Engineer: The target is a DUF4189 domain-containing protein from Roseobacteraceae: MKTRILALAMIMGLTGQVASAGQCGFAYCWGAVAIGQGGVWGWAHSHYSEQSAINALQNECGGNCDNLHTFYNSCGAIAEGSSGNWGFGEGATRAHAEYTAKAYCATYGGGCEIRAWACSP

The starting binder is a nanobody: DVQLVESGGGLVQPGGSLRLSCAASGFTFSSYDMGWFRQAPGKEREFIGAIGWSGSSTFYAVSVKGRFTISRDNSKNTLYLQMNSLRPEDTAVYYCAAAPRSAIDYASDYDYWGQGTLVTVSS

Where do they meet?

Analyst: All structures and binding outcomes here are computed, not measured. Numbering is sequential along each chain, without an antibody scheme. The target presents strands bearing Trp41, Trp43 and Trp117, with His45 on a loop and Glu60 and Arg94 on helices. The binder's CDR2 hydrogen-bonds to Glu60, its CDR3 lies along Arg115 to Ala118, and its CDR1 Asp33 bonds to Trp41 and Trp43.

Engineer: With that nanobody as the parent sequence, what do Ser56 to Arg and Ala103 to Ile do?

Analyst: Predicted binding is reduced. In CDR2, Ser56 rests against target Asn59 and Glu60, while Ala103 in CDR3 grazes Trp117. Arginine might seem suited to a nearby glutamate, but the mutant has no reliable pose to show such a pairing.

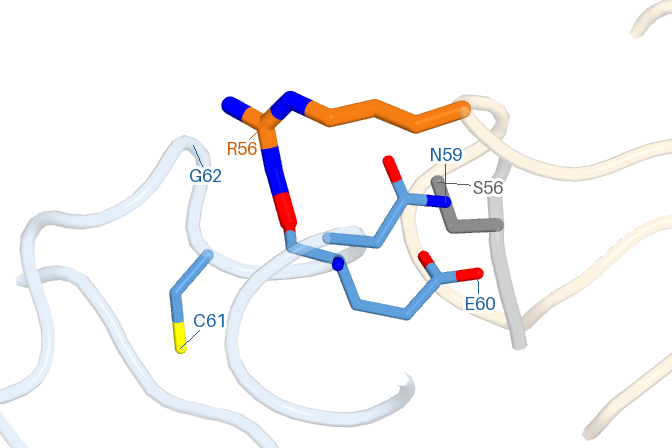
Ser56 to Arg near target Asn59 and Glu60, with the old side chain gray, the new one orange and target residues blue. In every panel, a dashed line is a polar contact in that particular model; the discussion ignores those that don't recur across predictions.

Engineer: What about Gly55 to Gln with Ile104 to Val?

Analyst: Predicted affinity is lower. Gly55 in CDR2 only brushes target Glu60, whereas Ile104 in CDR3 sits against Trp43, Trp117 and Ala118. Valine may cover less of that hydrophobic patch, though the new placement is uncertain.

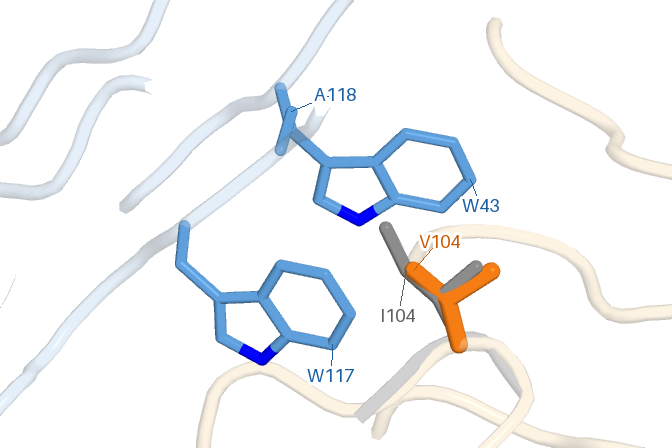
Ile104 to Val, overlaid on the parent pose beside target Trp43, Trp117 and Ala118.

Engineer: And Gly55 to Arg, again with Ile104 to Val?

Analyst: This is also disfavored by the calculation, with no dependable pose. The shared valine could be responsible, but so could giving up glycine's backbone freedom.

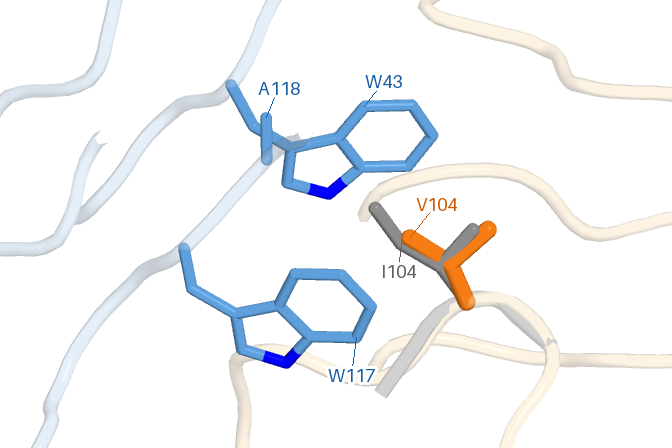
Ile104 to Val on the parent pose, with target Trp43, Trp117 and Ala118.

Engineer: How do Arg101 to Tyr and Ser102 to Ile fare in CDR3?

Analyst: The modelled interaction gets weaker. Arg101 makes only glancing contact, but Ser102 lies against target Ala116 and hydrogen-bonds to Arg115 and Trp117. Isoleucine has no hydroxyl and may crowd that strand, although the mutant's contacts are unresolved.

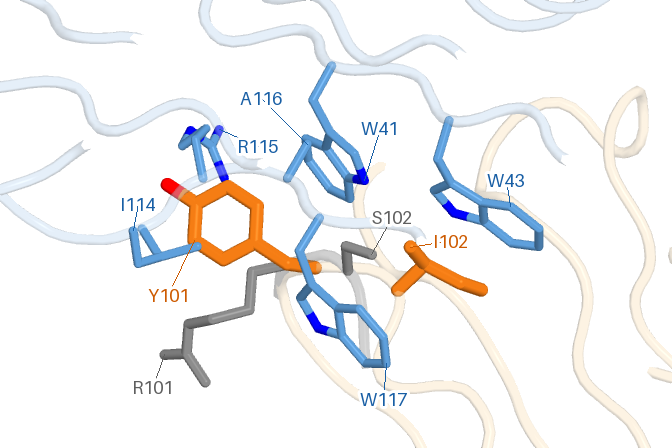
Ser102 to Ile and Arg101 to Tyr, overlaid on the parent pose along target Ile114 to Trp117.

Engineer: Suppose we change Trp53 to Tyr and Ser102 to Tyr.

Analyst: That mutant is inferior by the score. Trp53 in CDR2 covers target Val40 and Trp41 and bonds to the latter's backbone. A smaller ring there, or a bulky one at 102, could spoil the fit, but there is no trustworthy pose to settle it.

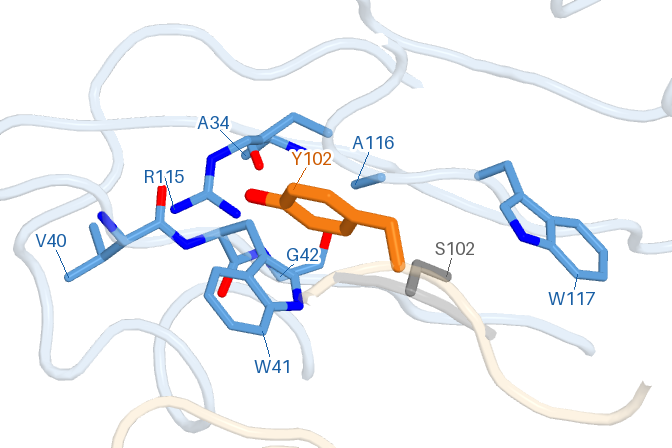
Ser102 to Tyr, overlaid on the parent pose near target Trp41 and Arg115 to Trp117.

Engineer: What happens with Phe59 to Gln and Ile104 to Tyr?

Analyst: Predicted binding is greatly improved, and this becomes the parent sequence. Phe59 in CDR2 leans on target Trp43 and His45; glutamine concentrates on His45 and adds a hydrogen bond to it. Tyr104 keeps isoleucine's hydrophobic contacts, reaches His45 and bonds to the backbone of target Cys119. Either substitution, or both, could supply the gain.

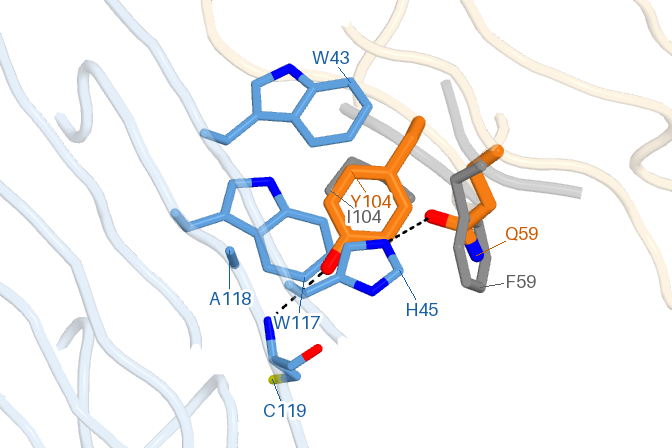
Ile104 to Tyr and Phe59 to Gln among target Trp43, His45, Trp117 and Cys119.

Engineer: From there, what about Ser54 to Gly, Pro100 to Ser and Tyr104 to Leu?

Analyst: Predicted affinity is higher, so all three carry forward. Gly54 keeps only its backbone bond to target Glu60, Ser100 loses proline's backbone bond to Arg115, and Leu104 retains just Trp43 and Trp117. Those losses don't explain a gain. However, binder Gly55 now bonds to Glu60, and Ser56 trades packing for hydrogen bonds to Asn59 and Glu60, so glycine may let CDR2 settle better around the carboxylate.

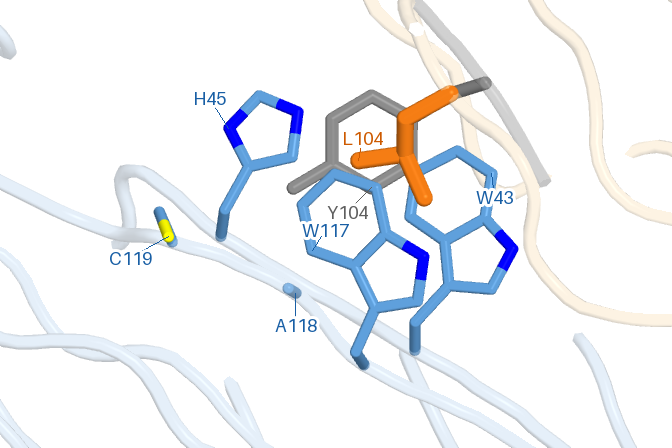
Tyr104 to Leu beside target Trp43, His45, Trp117 and Cys119.

Engineer: And Thr58 to Ala, Ser102 to Ile and Asp105 to Leu?

Analyst: The calculation strongly disfavors them and finds no convincing pose. In the parent sequence, Thr58 bonds through its backbone to target His45, and Asp105 hardly meets Trp117. Replacing the small, hydrogen-bonding Ser102 is again a suspect, though it is not isolated.

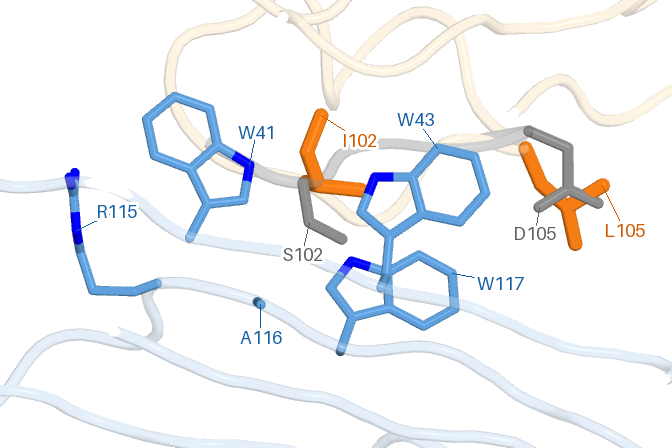
Ser102 to Ile and Asp105 to Leu, overlaid on the parent pose near target Arg115 to Trp117.

Engineer: What do Leu104 to Glu and Asp109 to Gln give?

Analyst: Predicted binding is sharply reduced, and the new arrangement is unclear. Glutamate would put a charge against the target tryptophans that leucine covers, while neutral glutamine cannot keep Asp109's salt bridge to target Arg94. Both are plausible costs.

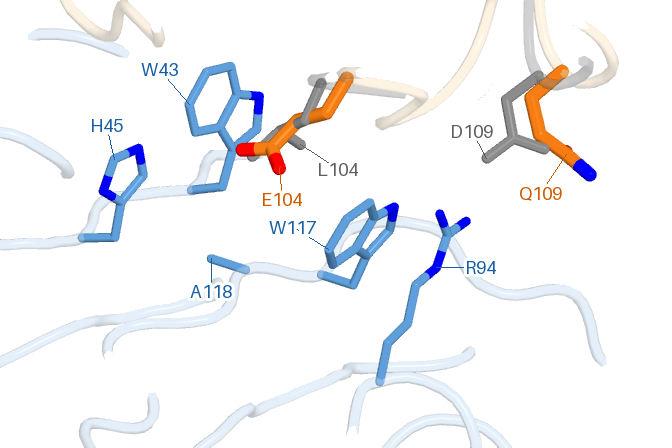
Leu104 to Glu and Asp109 to Gln with target Trp43, Arg94 and Trp117.

Engineer: How about Gln59 to Phe with Tyr106 to Glu?

Analyst: The modelled interaction gets stronger, making this the parent sequence. The restored Phe59 touches target Trp43 and His45, as glutamine does by this stage, but a ring may suit those rings better. In CDR3, Glu106 gives up tyrosine's contact with Trp117 and stays against Arg94. Opposite charges may help, though no salt bridge appears there.

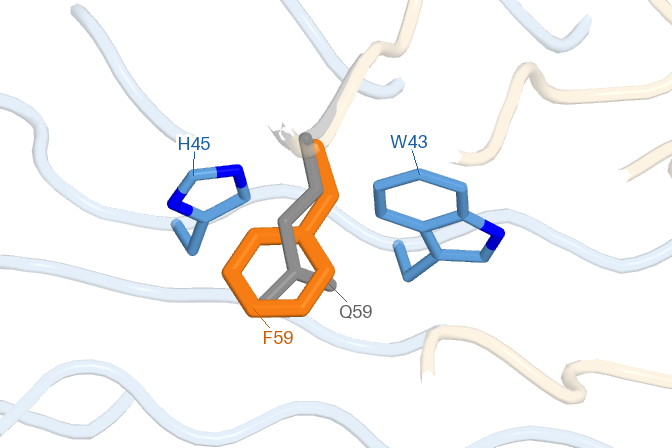
Gln59 to Phe beside target Trp43 and His45.

Engineer: What follows from Ser31 to Glu, Trp53 to Tyr and Thr58 to Val?

Analyst: Predicted affinity is much lower. Position 31 in CDR1 skims target Trp41 either way. Tyr53 keeps the bond to Trp41's backbone but loses Val40, and Val58 loses the backbone bond to His45. Binder Asp33 also stops bonding to Trp41, as does Ser56's side chain to Asn59 and Glu60, suggesting a wider shift that a new bond from binder Asp109 to Trp117 doesn't offset.

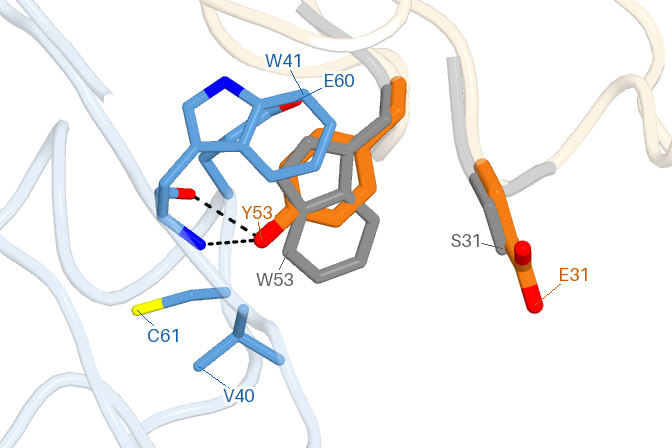
Trp53 to Tyr and Ser31 to Glu near target Val40, Trp41, Glu60 and Cys61.

Engineer: And Thr58 to Leu with Phe59 to Val?

Analyst: This pair is inferior by the score. Leu58 preserves the backbone bond to target His45, and Val59 still meets Trp43 and His45, so the contacts don't explain it. Valine may simply offer less surface than a ring.

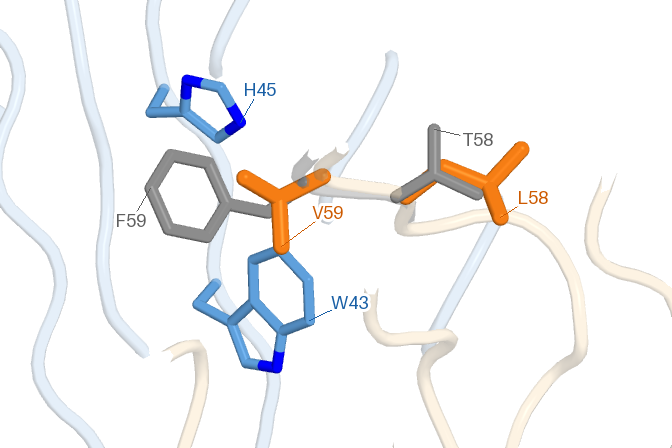
Phe59 to Val and Thr58 to Leu beside target Trp43 and His45.

Engineer: What about Ser57 to Tyr and Ser100 to Arg?

Analyst: The modelled interaction gets far weaker, with no credible pose. Ser57 nestles against target Trp43 and Glu60 and bonds to Trp43's backbone, where tyrosine probably lacks room. Ser100 has a backbone bond to target Arg115 in this parent sequence, and another arginine nearby might be repelled.

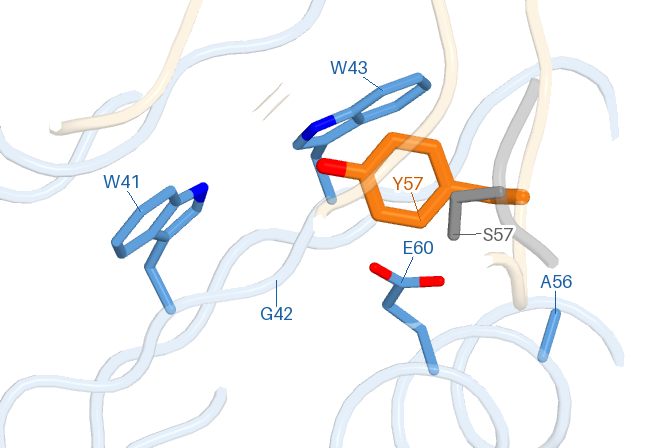
Ser57 to Tyr, overlaid on the parent pose near target Trp43 and Glu60.

Engineer: How do Ser57 to Met and Leu104 to Met compare?

Analyst: Predicted binding is greatly reduced. Met104 keeps leucine's partners. Met57 adds contact with target Ala44 and Ala56 but loses serine's hydrogen bonds to Trp43 and Glu60, and binder Ser56 loses its bond to Asn59. Extra packing seems a poor trade for that polar network.

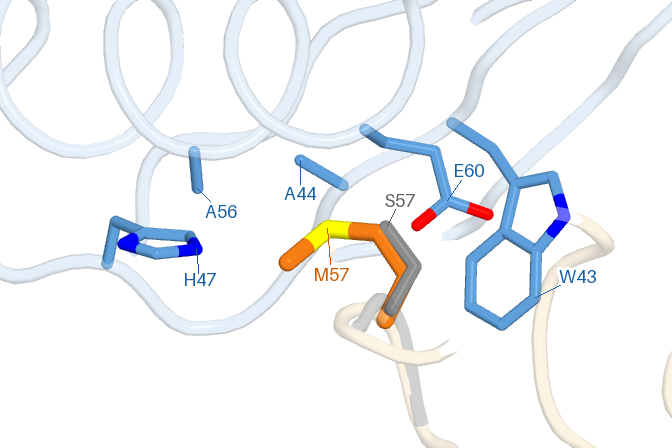
Ser57 to Met among target Trp43, Ala44, Ala56 and Glu60.

Engineer: Consider Gly52 to Lys, Ser56 to Asn and Ser100 to Gln.

Analyst: That mutant is far inferior by the score and cannot be placed reliably. Gly52 lightly touches target Trp43 and Glu60, Ser56 bonds to Asn59 and Glu60, and Ser100 to Arg115. Every substitution adds bulk, so crowding may outweigh any attraction between lysine and Glu60.

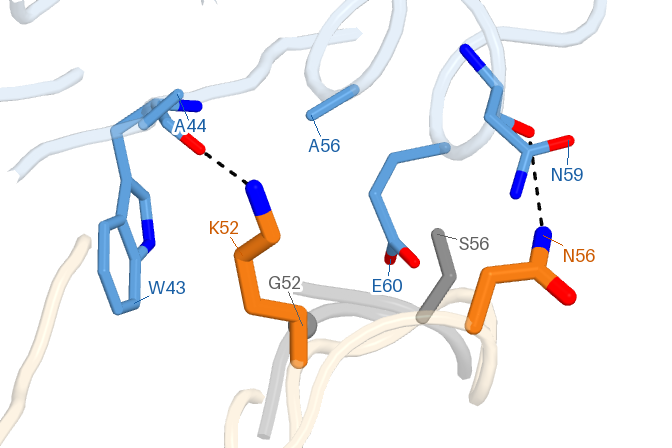
Ser56 to Asn and Gly52 to Lys near target Trp43, Asn59 and Glu60.

Engineer: What of Gly54 to Ala, Thr58 to Arg and Ser102 to Ile?

Analyst: They are heavily disfavored by the calculation. The original residues bond through their backbones to target Glu60, His45 and Arg115, respectively. Larger side chains could disturb those close approaches, but the resulting geometry is uncertain.

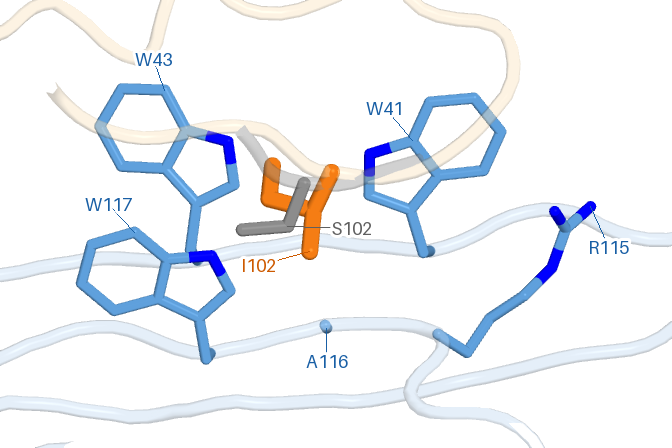
Ser102 to Ile, overlaid on the parent pose beside target Arg115, Ala116 and Trp117.

Engineer: And Gly54 to Asn with Arg101 to Glu?

Analyst: Predicted affinity is far lower, and no firm pose emerges. Arg101 sits near target Arg94, so reversing its charge might relieve repulsion. Yet it also bonds to the backbone of target Ile114, and glutamate cannot replace arginine as a donor. Asn54 may separately disturb the loop around Glu60.

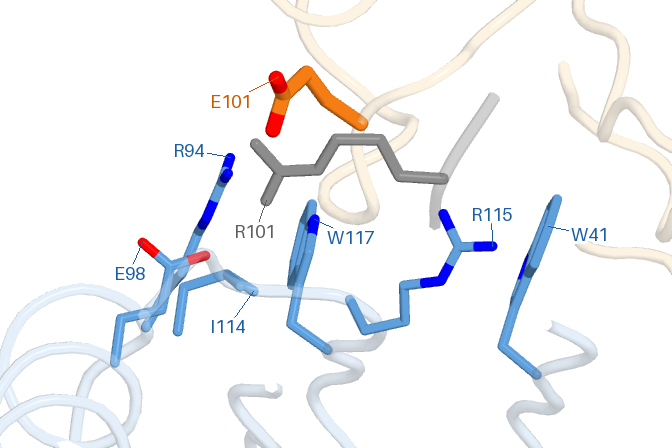
Arg101 to Glu near target Arg94, Glu98, Ile114 and Arg115.

Engineer: Which design comes out best overall?

Analyst: The parent sequence reached with Gln59 to Phe and Tyr106 to Glu, whose predicted binding is greatly improved over the start. Its net substitutions are Ser54 to Gly, Pro100 to Ser, Ile104 to Leu and Tyr106 to Glu: DVQLVESGGGLVQPGGSLRLSCAASGFTFSSYDMGWFRQAPGKEREFIGAIGWGGSSTFYAVSVKGRFTISRDNSKNTLYLQMNSLRPEDTAVYYCAAASRSALDEASDYDYWGQGTLVTVSS

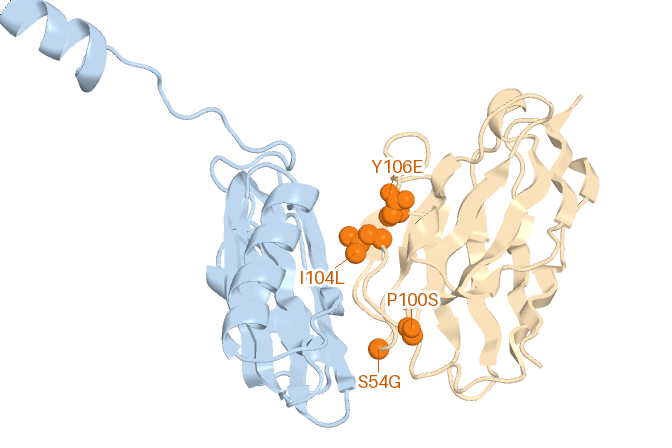
The whole final complex, with the target pale blue, the binder pale orange and side chains that differ from the start as orange spheres.

Engineer: So what does this target want from a binder?

Analyst: The predictions favor small CDR2 residues around target Glu60, with glycine at 52, 54 and 55 and hydrogen-bonding serine at 56 and 57. They favor hydrophobic cover for the target's tryptophans: Trp53 on Trp41, Phe59 on Trp43 and His45, and leucine or tyrosine at 104 across Trp43 and Trp117. Binder Asp33, Thr58, Ser100, Arg101 and Ser102 supply further hydrogen bonds, while the acidic Glu106 and Asp109 face target Arg94.

They disfavor mutants that add bulk at 57 or 102, shrink Trp53, or combine a charge at 104 with loss of the Asp109 salt bridge. Because every mutant combines substitutions, each single-position preference remains an inference.